User: The target is a polyketide cyclase/dehydrase from Sphingomonadales.

Target sequence: MKAETSFTINMAPIRVWSHLADFGAYAFWHPNYRFETDAMTPEQRIPLSYALYKGEYRIKAEATITASEKPDLFSWTVGIGGIAVLEETYRLESLASGTQVRHSIAFDGFFSRIIAVPFRRGLTQTLAIQDGAFVRFLKKEMHRAGGTNLNRHRRRARAARHTQKGANDG

Starting nanobody, numbered sequentially: EVQLQESGGGLVQAGGSLRLSCAASGSTISNKIMGWYRQAPGKQREVVAVITSSGKTYYVDSVKGRFTISRDNAKNTVYLQMNSLKPEDTAVYYCNVIFYSSSTLDEWGKGTLVTVSS

Predicted starting complex, target first:
């Protein structure tokens, strides 16, 4: 069983993907996931906790990275007691002026028959809430990038024109 | 099992500075995403600053430019440098592994009280 959402954002796919892979930032935008360590490599097991009911309950689990294909795909399975129960996937497609993001959660095997049918609408709404939080976070990053990154870009562009020098801060 | 001890709080006038320390024992924190949190009276505990294992930092908007999170992996310690303190920064400050960042979990330390007088 699969629940899926889609949205667009005026940000290049490589930058969107980099924010998705940045598990440290999840503390500031993601309503549910908290990861113990950064995502490193495929097959790495990463302890996580998942908030339910506005944070009143938190489930401990493990993520295993299943795809880390910059800038197109980022996915992980979530397991409890060593048993994978779902896979979460972000697929990114380039648009003329940004990125289309497809965000899905898939339940496998036994759990898809018990959980998916009665709660599919709730799962889609959960994904939409996560997507809304991510879009708000990305918009803040674009405002920050508009000021700060432009200054760094101008400094690096000047340095690159002269084909020289050791790096400086920016 | 990580055990965390916060220190460095106190009473300070508005505009002042404090440096909080979070000493970890029982496990290495160098590969963990660490956070500083605060809880004002009558409010929920909120994340203030996060530092990743690679050293990237994040801040809640109300403290950006004033607070700096850092880590010293050799000392198994995380710091929060707080500058230009305001009365609204008054809270008990906690550190934790970001994994444990539920307001209802019992894996928090005692914290360190920061009081900013006007």
């Amino acid at each position: 069983m699969k629940a899926e959402t889609s949205f667009t954002i005026n940000m290049a796919p490589i930058r969107v993907w980099s924010h998705l892979a940045d598990f440290g930032a999840y503390a500031f935008w993601h309503p549910n996931y908290r990861f113990e360590t950064d995502a490193m490599t495929p097959e790495q097991r990463i302890p996580l906790s998942y908030a339910l009911y506005k944070g009143e309950y938190r489930i401990k689990a493990e993520a295993t990275i299943t795809a880390s294909e910059k800038p197109d795909l980022f996915s992980w399975t979530v397991g409890i007691g060593g048993i994978a129960v779902l896979e979460e996937t972000y697929r990114l497609e380039s648009l003329a002026s940004g990125t289309q993001v497809r965000h899905s959660i898939a339940f496998d095997g036994f759990f898809s028959r018990i959980i998916a049918v009665p709660f599919r609408r709730g799962l889609t709404q959960t994904l939409a809430i996560q997507d809304g939080a991510f879009v708000r976070f990305l918009k803040k990053e674009m405002h920050r990038a508009g000021g700060t990154n432009l200054n760094r870009h101008r400094r690096r562009a000047r340095a690159a024109r002269h084909t020289q020098k050791g790096a400086n801060d920016g | 099992e990580v055990q965390l001890q916060e220190s460095g709080g106190g009473l300070v006038q508005a505009g002042g500075s404090l440096r909080l320390s979070c000493a970890a024992s029982g496990s290495t924190i160098s590969n963990k995403i660490m956070g500083w949190y605060r809880q004002a009276p009558g409010k929920q505990r909120e994340v203030v600053a996060v530092i990743t294992s690679s050293g990237k930092t994040y801040y809640v908007d109300s403290v950006k430019g004033r607070f700096t999170i850092s880590r010293d992996n050799a000392k198994n310690t995380v710091y929060l440098q707080m500058n230009s303190l305001k009365p609204e920064d008054t809270a008990v400050y906690y550190c934790n592994v970001i994994f444990y960042s539920s307001s209802t979990l019992d894996e928090w330390g005692k914290g360190t009280l920061v009081t900013v007088s006007s």

All structures and binding changes here are a computational model's predictions, not measurements.

What does F99D do? The binder's Phe99, in CDR3, lies against the target's Glu36, Pro47, Leu48, Ser49 and Lys60, with a backbone hydrogen bond to Ser49.

Reply: The design ranks far worse than the start, which remains the reference. The model cannot place the binder reliably, perhaps because the new negative charge would sit near the target's Glu36.

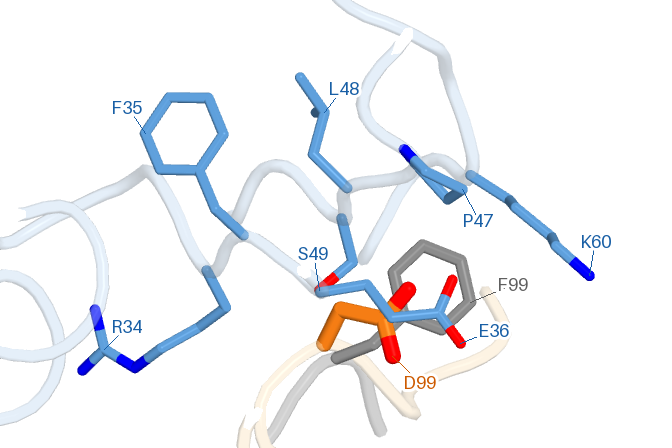
F99D near the target's Glu36 and Ser49, with the old side chain gray, the new one orange and target residues blue. Dashes in these pictures mark polar contacts in a single prediction; a bond that most other predictions lack is treated as absent in the text.

User: And I33L+S101K? In CDR1, Ile33 nestles among the target's Phe23, Gly24 and Glu36 through Asp38, pairing backbones with Glu36. Ser101 in CDR3 grazes the target's Arg34 and Arg58.

Reply: This ranks far lower, with no dependable binding mode. Leucine's different branching may fit poorly, or lysine may repel the arginines; the effects cannot be separated.

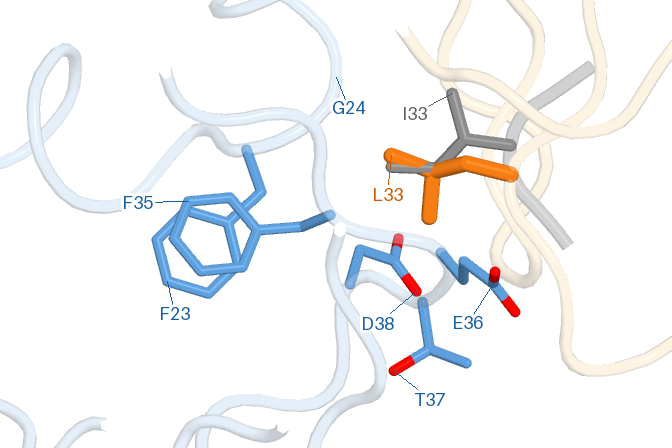
I33L among the target's Phe23, Gly24 and Glu36.

User: What about I33R alone, at that same site?

Reply: It ranks far worse, and its placement is uncertain. Despite the target's nearby acids, a long, charged side chain probably suits this snug site poorly.

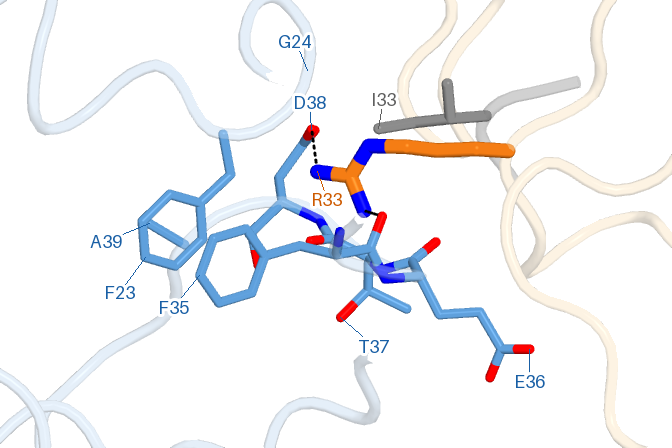
I33R near the target's Phe23, Glu36 and Asp38.

User: How does N31S+K32Y fare? In CDR1, Asn31 makes a backbone hydrogen bond to the target's Thr37, and Lys32 a salt bridge with its Glu36.

Reply: It ranks lower, again without a trustworthy structure. Tyrosine cannot form that salt bridge, which may matter, though either mutation could be responsible.

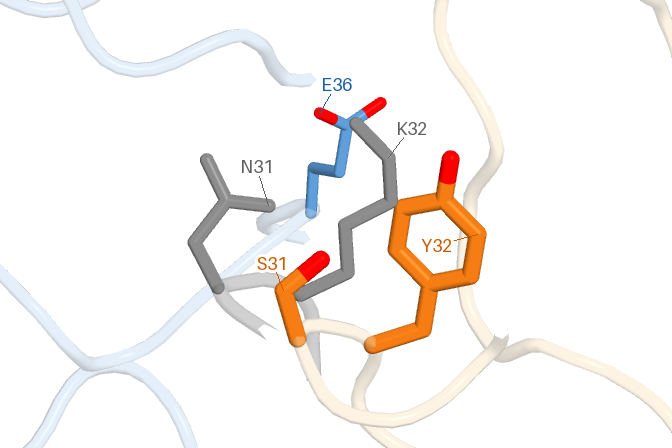
N31S+K32Y beside the target's Glu36.

User: What happens with I98V? Ile98 in CDR3 rests against the target's Ala27.

Reply: The design ranks better and becomes the reference. Val98 meets the target's Arg34 and Glu36 instead, while the binder's Lys32 trades its salt bridge for simple contact with Glu36. The smaller side chain may let the loop settle differently.

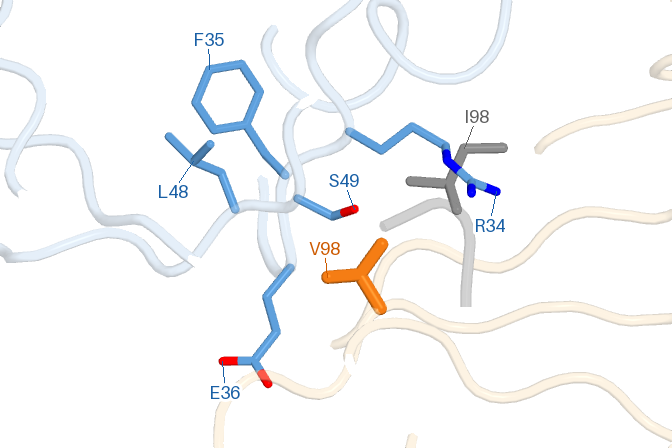
I98V near the target's Arg34 and Glu36, with the old binder laid onto the new pose.

User: And S54G? In the reference, Ser54 of CDR2 hydrogen-bonds to the target's Asp38.

Reply: That ranks worse. Glycine only brushes Asp38 and the binder shifts. The missing hydroxyl is a likely cause, even though the binder's Lys32 regains its salt bridge.

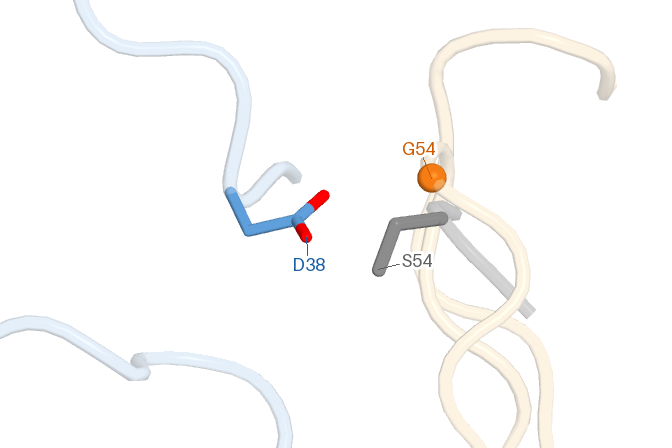
S54G beside the target's Asp38.

User: What about F99G? The binder's Phe99 now only skims the target's Glu36.

Reply: It ranks higher, making a new reference that carries I98V+F99G. Gly99 forms backbone hydrogen bonds with the target's Ser49, and the binder's Lys32 bridges to Glu36 again. Glycine plausibly lets the backbone approach the target's strand without the charge that aspartate brought.

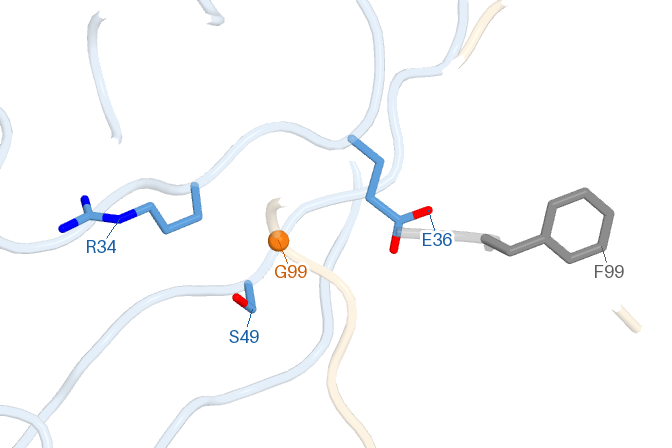
F99G near the target's Glu36 and Ser49, with the old binder laid onto the new pose.

User: How does V50W do? Val50 in CDR2 touches the target's Gly24 and Phe28.

Reply: It ranks far lower. Tryptophan hydrogen-bonds to the target's Gly24 backbone and contacts Ala27 and Phe28, but the binder moves, its Ile33 leaving Phe23 and its Val47 leaving Phe28. The ring seems too bulky against this helix.

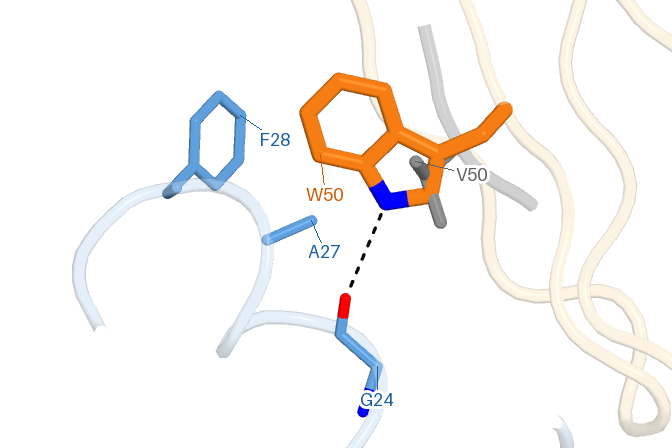
V50W against the target's Gly24, Ala27 and Phe28.

User: And T52S+S53H, in CDR2? Thr52 lightly touches the target's Asp22, Gly24 and Asp38, while Ser53 bonds to Asp38 through backbone and side chain.

Reply: The pair ranks better, and both mutations join the reference. Ser52 hydrogen-bonds to the target's Asp38, while His53 keeps the backbone bond and reaches Ala39. The binder's Asn31 also recovers its bond to the target's Thr37. A closer fit around this loop may explain the gain, but neither mutation can be credited alone.

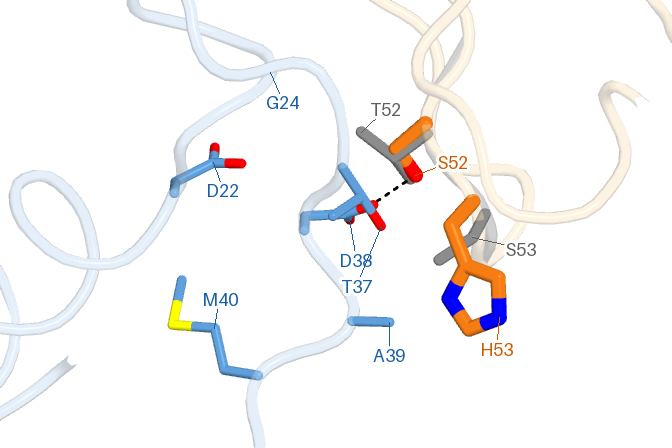
T52S+S53H by the target's Asp38 and Ala39.

User: What of I33V+L105V? The binder's Ile33 holds its original contacts, and Leu105 in CDR3 has no consistent contact with the target.

Reply: This design ranks far worse. Val33 keeps the backbone pairing but no longer reaches the target's Phe23, and Val105 makes no lasting contact. The lost hydrophobic contact is the likelier cause, though an indirect effect of L105V remains possible.

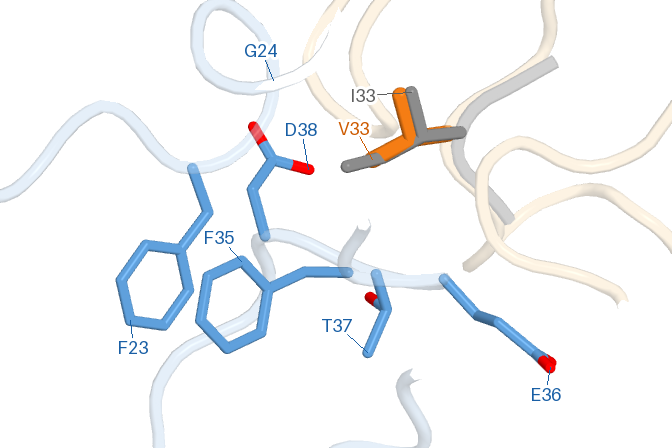
I33V near the target's Phe23 and Glu36.

User: What does S52I do, given that the binder's Ser52 hydrogen-bonds to the target's Asp38?

Reply: It ranks far lower. Isoleucine touches Asp38 but has no hydroxyl to offer, probably leaving a greasy group against a charge that needs a polar partner.

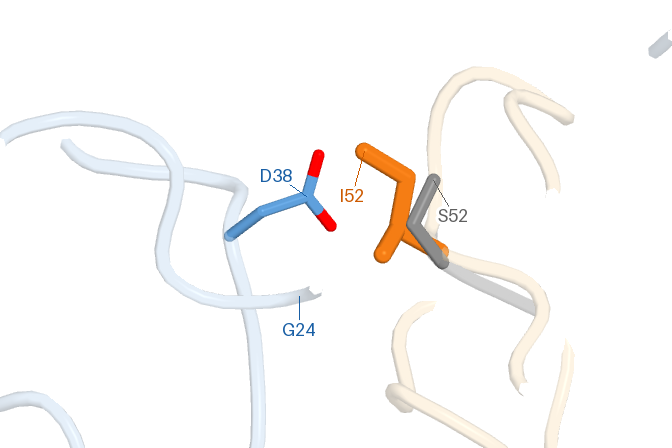
S52I near the target's Gly24 and Asp38.

User: And V97G? Val97 in CDR3 leans on the target's Glu36.

Reply: The ranking is about level, so the reference stays. That contact disappears, as do the binder's Lys32 salt bridge and a hydrogen bond from its Ser101 to the target's Arg58 backbone. The contacts do not explain why this costs so little.

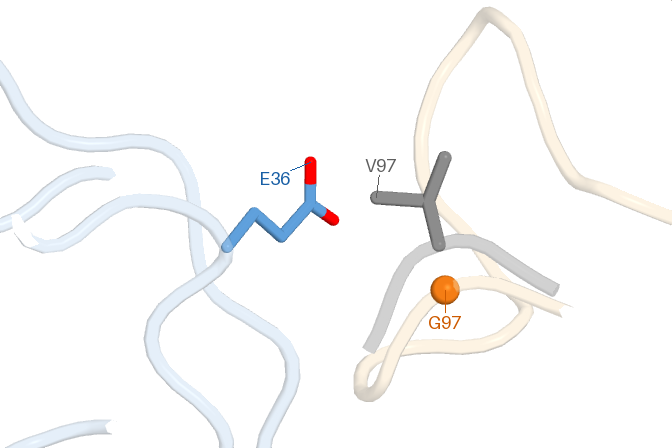
V97G beside the target's Glu36.

User: How about S52R, replacing the serine bonded to the target's Asp38?

Reply: It ranks far worse, although arginine forms salt bridges with the target's Asp22 and Asp38. The binder's Asn31 loses its bond to Thr37, and its His53 moves from the target's Ala39 to Met40. Together with S52I, this suggests room for only a small residue.

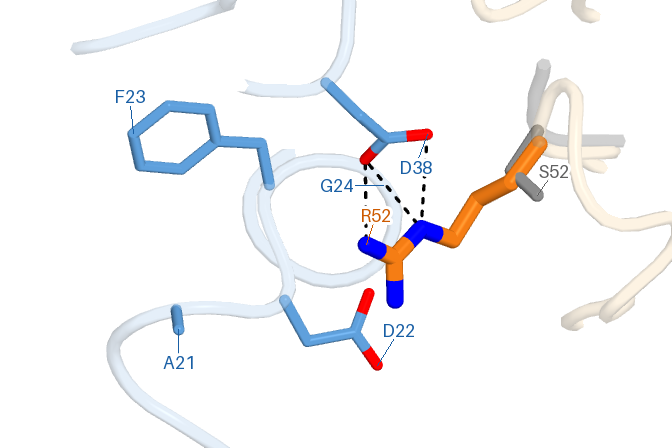
S52R near the target's Asp22 and Asp38.

User: What about reverting with V98I? The binder's Val98 contacts the target's Arg34.

Reply: The design ranks about the same and is not kept. Isoleucine touches the target's Ala27 as well as Arg34. Valine's earlier advantage apparently depended on the surrounding sequence.

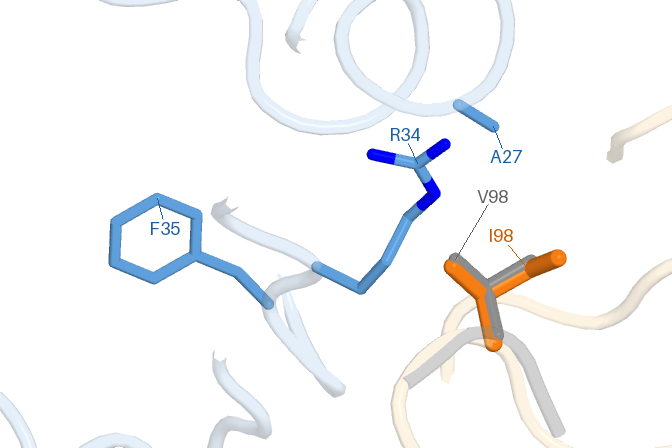
V98I near the target's Ala27 and Arg34.

User: And K32N+Y100E? The binder's Lys32 bridges to the target's Glu36, and Tyr100 in CDR3 grazes Glu36 and Ser49.

Reply: This ranks lower. Both new residues make only glancing contact, and the salt bridge is gone. Since V97G lost that bridge at little cost, the cause may be the combined shift toward negative charge near the target's Glu36.

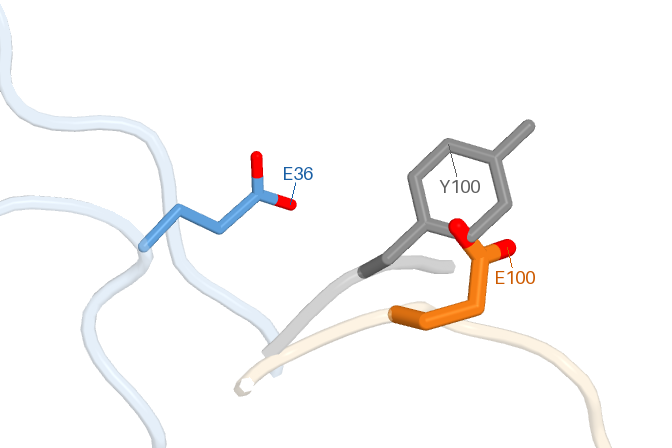
Y100E near the target's Glu36.

User: What does V98L do to the valine resting on the target's Arg34?

Reply: Its rank is essentially unchanged, and valine stays. Leucine also reaches the target's Ala27 and Arg34, so the site seems tolerant of similar aliphatic residues.

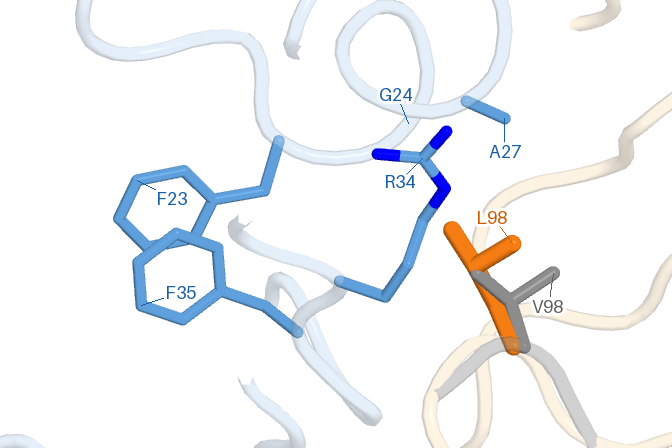
V98L near the target's Ala27 and Arg34.

User: And Y59V? Tyr59 in CDR2 just brushes the target's Phe28.

Reply: It ranks on a par with the reference, which stands. Valine's contact is equally faint, suggesting this side chain contributes little.

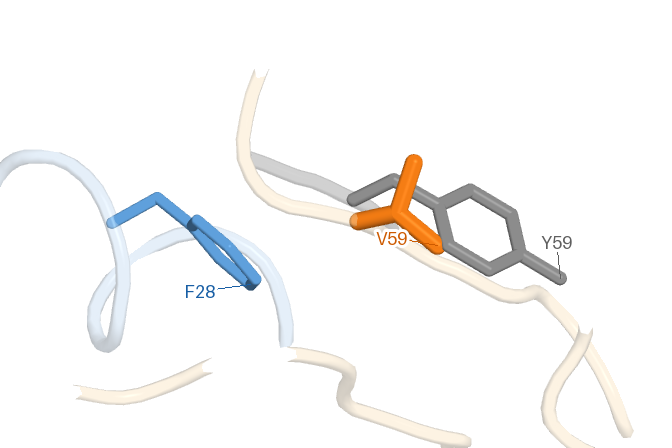
Y59V near the target's Phe28.

User: Which design is best overall?

Reply: The one carrying T52S+S53H+I98V+F99G, which ranks far better than the start and has a confidently predicted interface.

Its sequence: EVQLQESGGGLVQAGGSLRLSCAASGSTISNKIMGWYRQAPGKQREVVAVISHSGKTYYVDSVKGRFTISRDNAKNTVYLQMNSLKPEDTAVYYCNVVGYSSSTLDEWGKGTLVTVSS

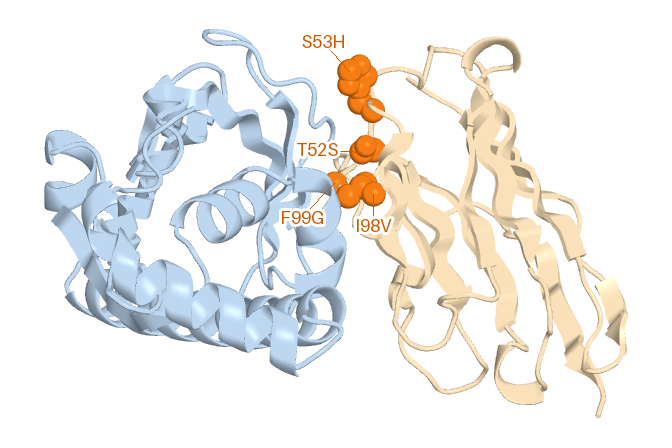
The final complex, with the target pale blue, the binder pale orange and side chains that differ from the start as orange spheres.

User: What does this target want from a binder?

Reply: The predictions favor isoleucine at binder position 33, reaching the target's Phe23 and pairing backbones with Glu36. They favor a small hydrogen-bonding residue at 52 facing the target's Asp38, alongside His53 and Ser54. In CDR3, they favor glycine at 99 for backbone bonding to the target's Ser49, with valine, isoleucine or leucine at 98.

The binder's Val47, Val50 and Tyr58 cover the target's helix around Phe28. Salt bridges join the binder's Lys32, Lys56 and Asp61 to the target's Glu36, Asp22 and Lys140 respectively, though none is probed by a single mutation.

The predictions argue against bulk at binder positions 50 and 52, replacing Ile33, and adding negative charge near the target's Glu36. Extra hydrogen bonds or salt bridges do not appear to pay when they displace neighboring contacts.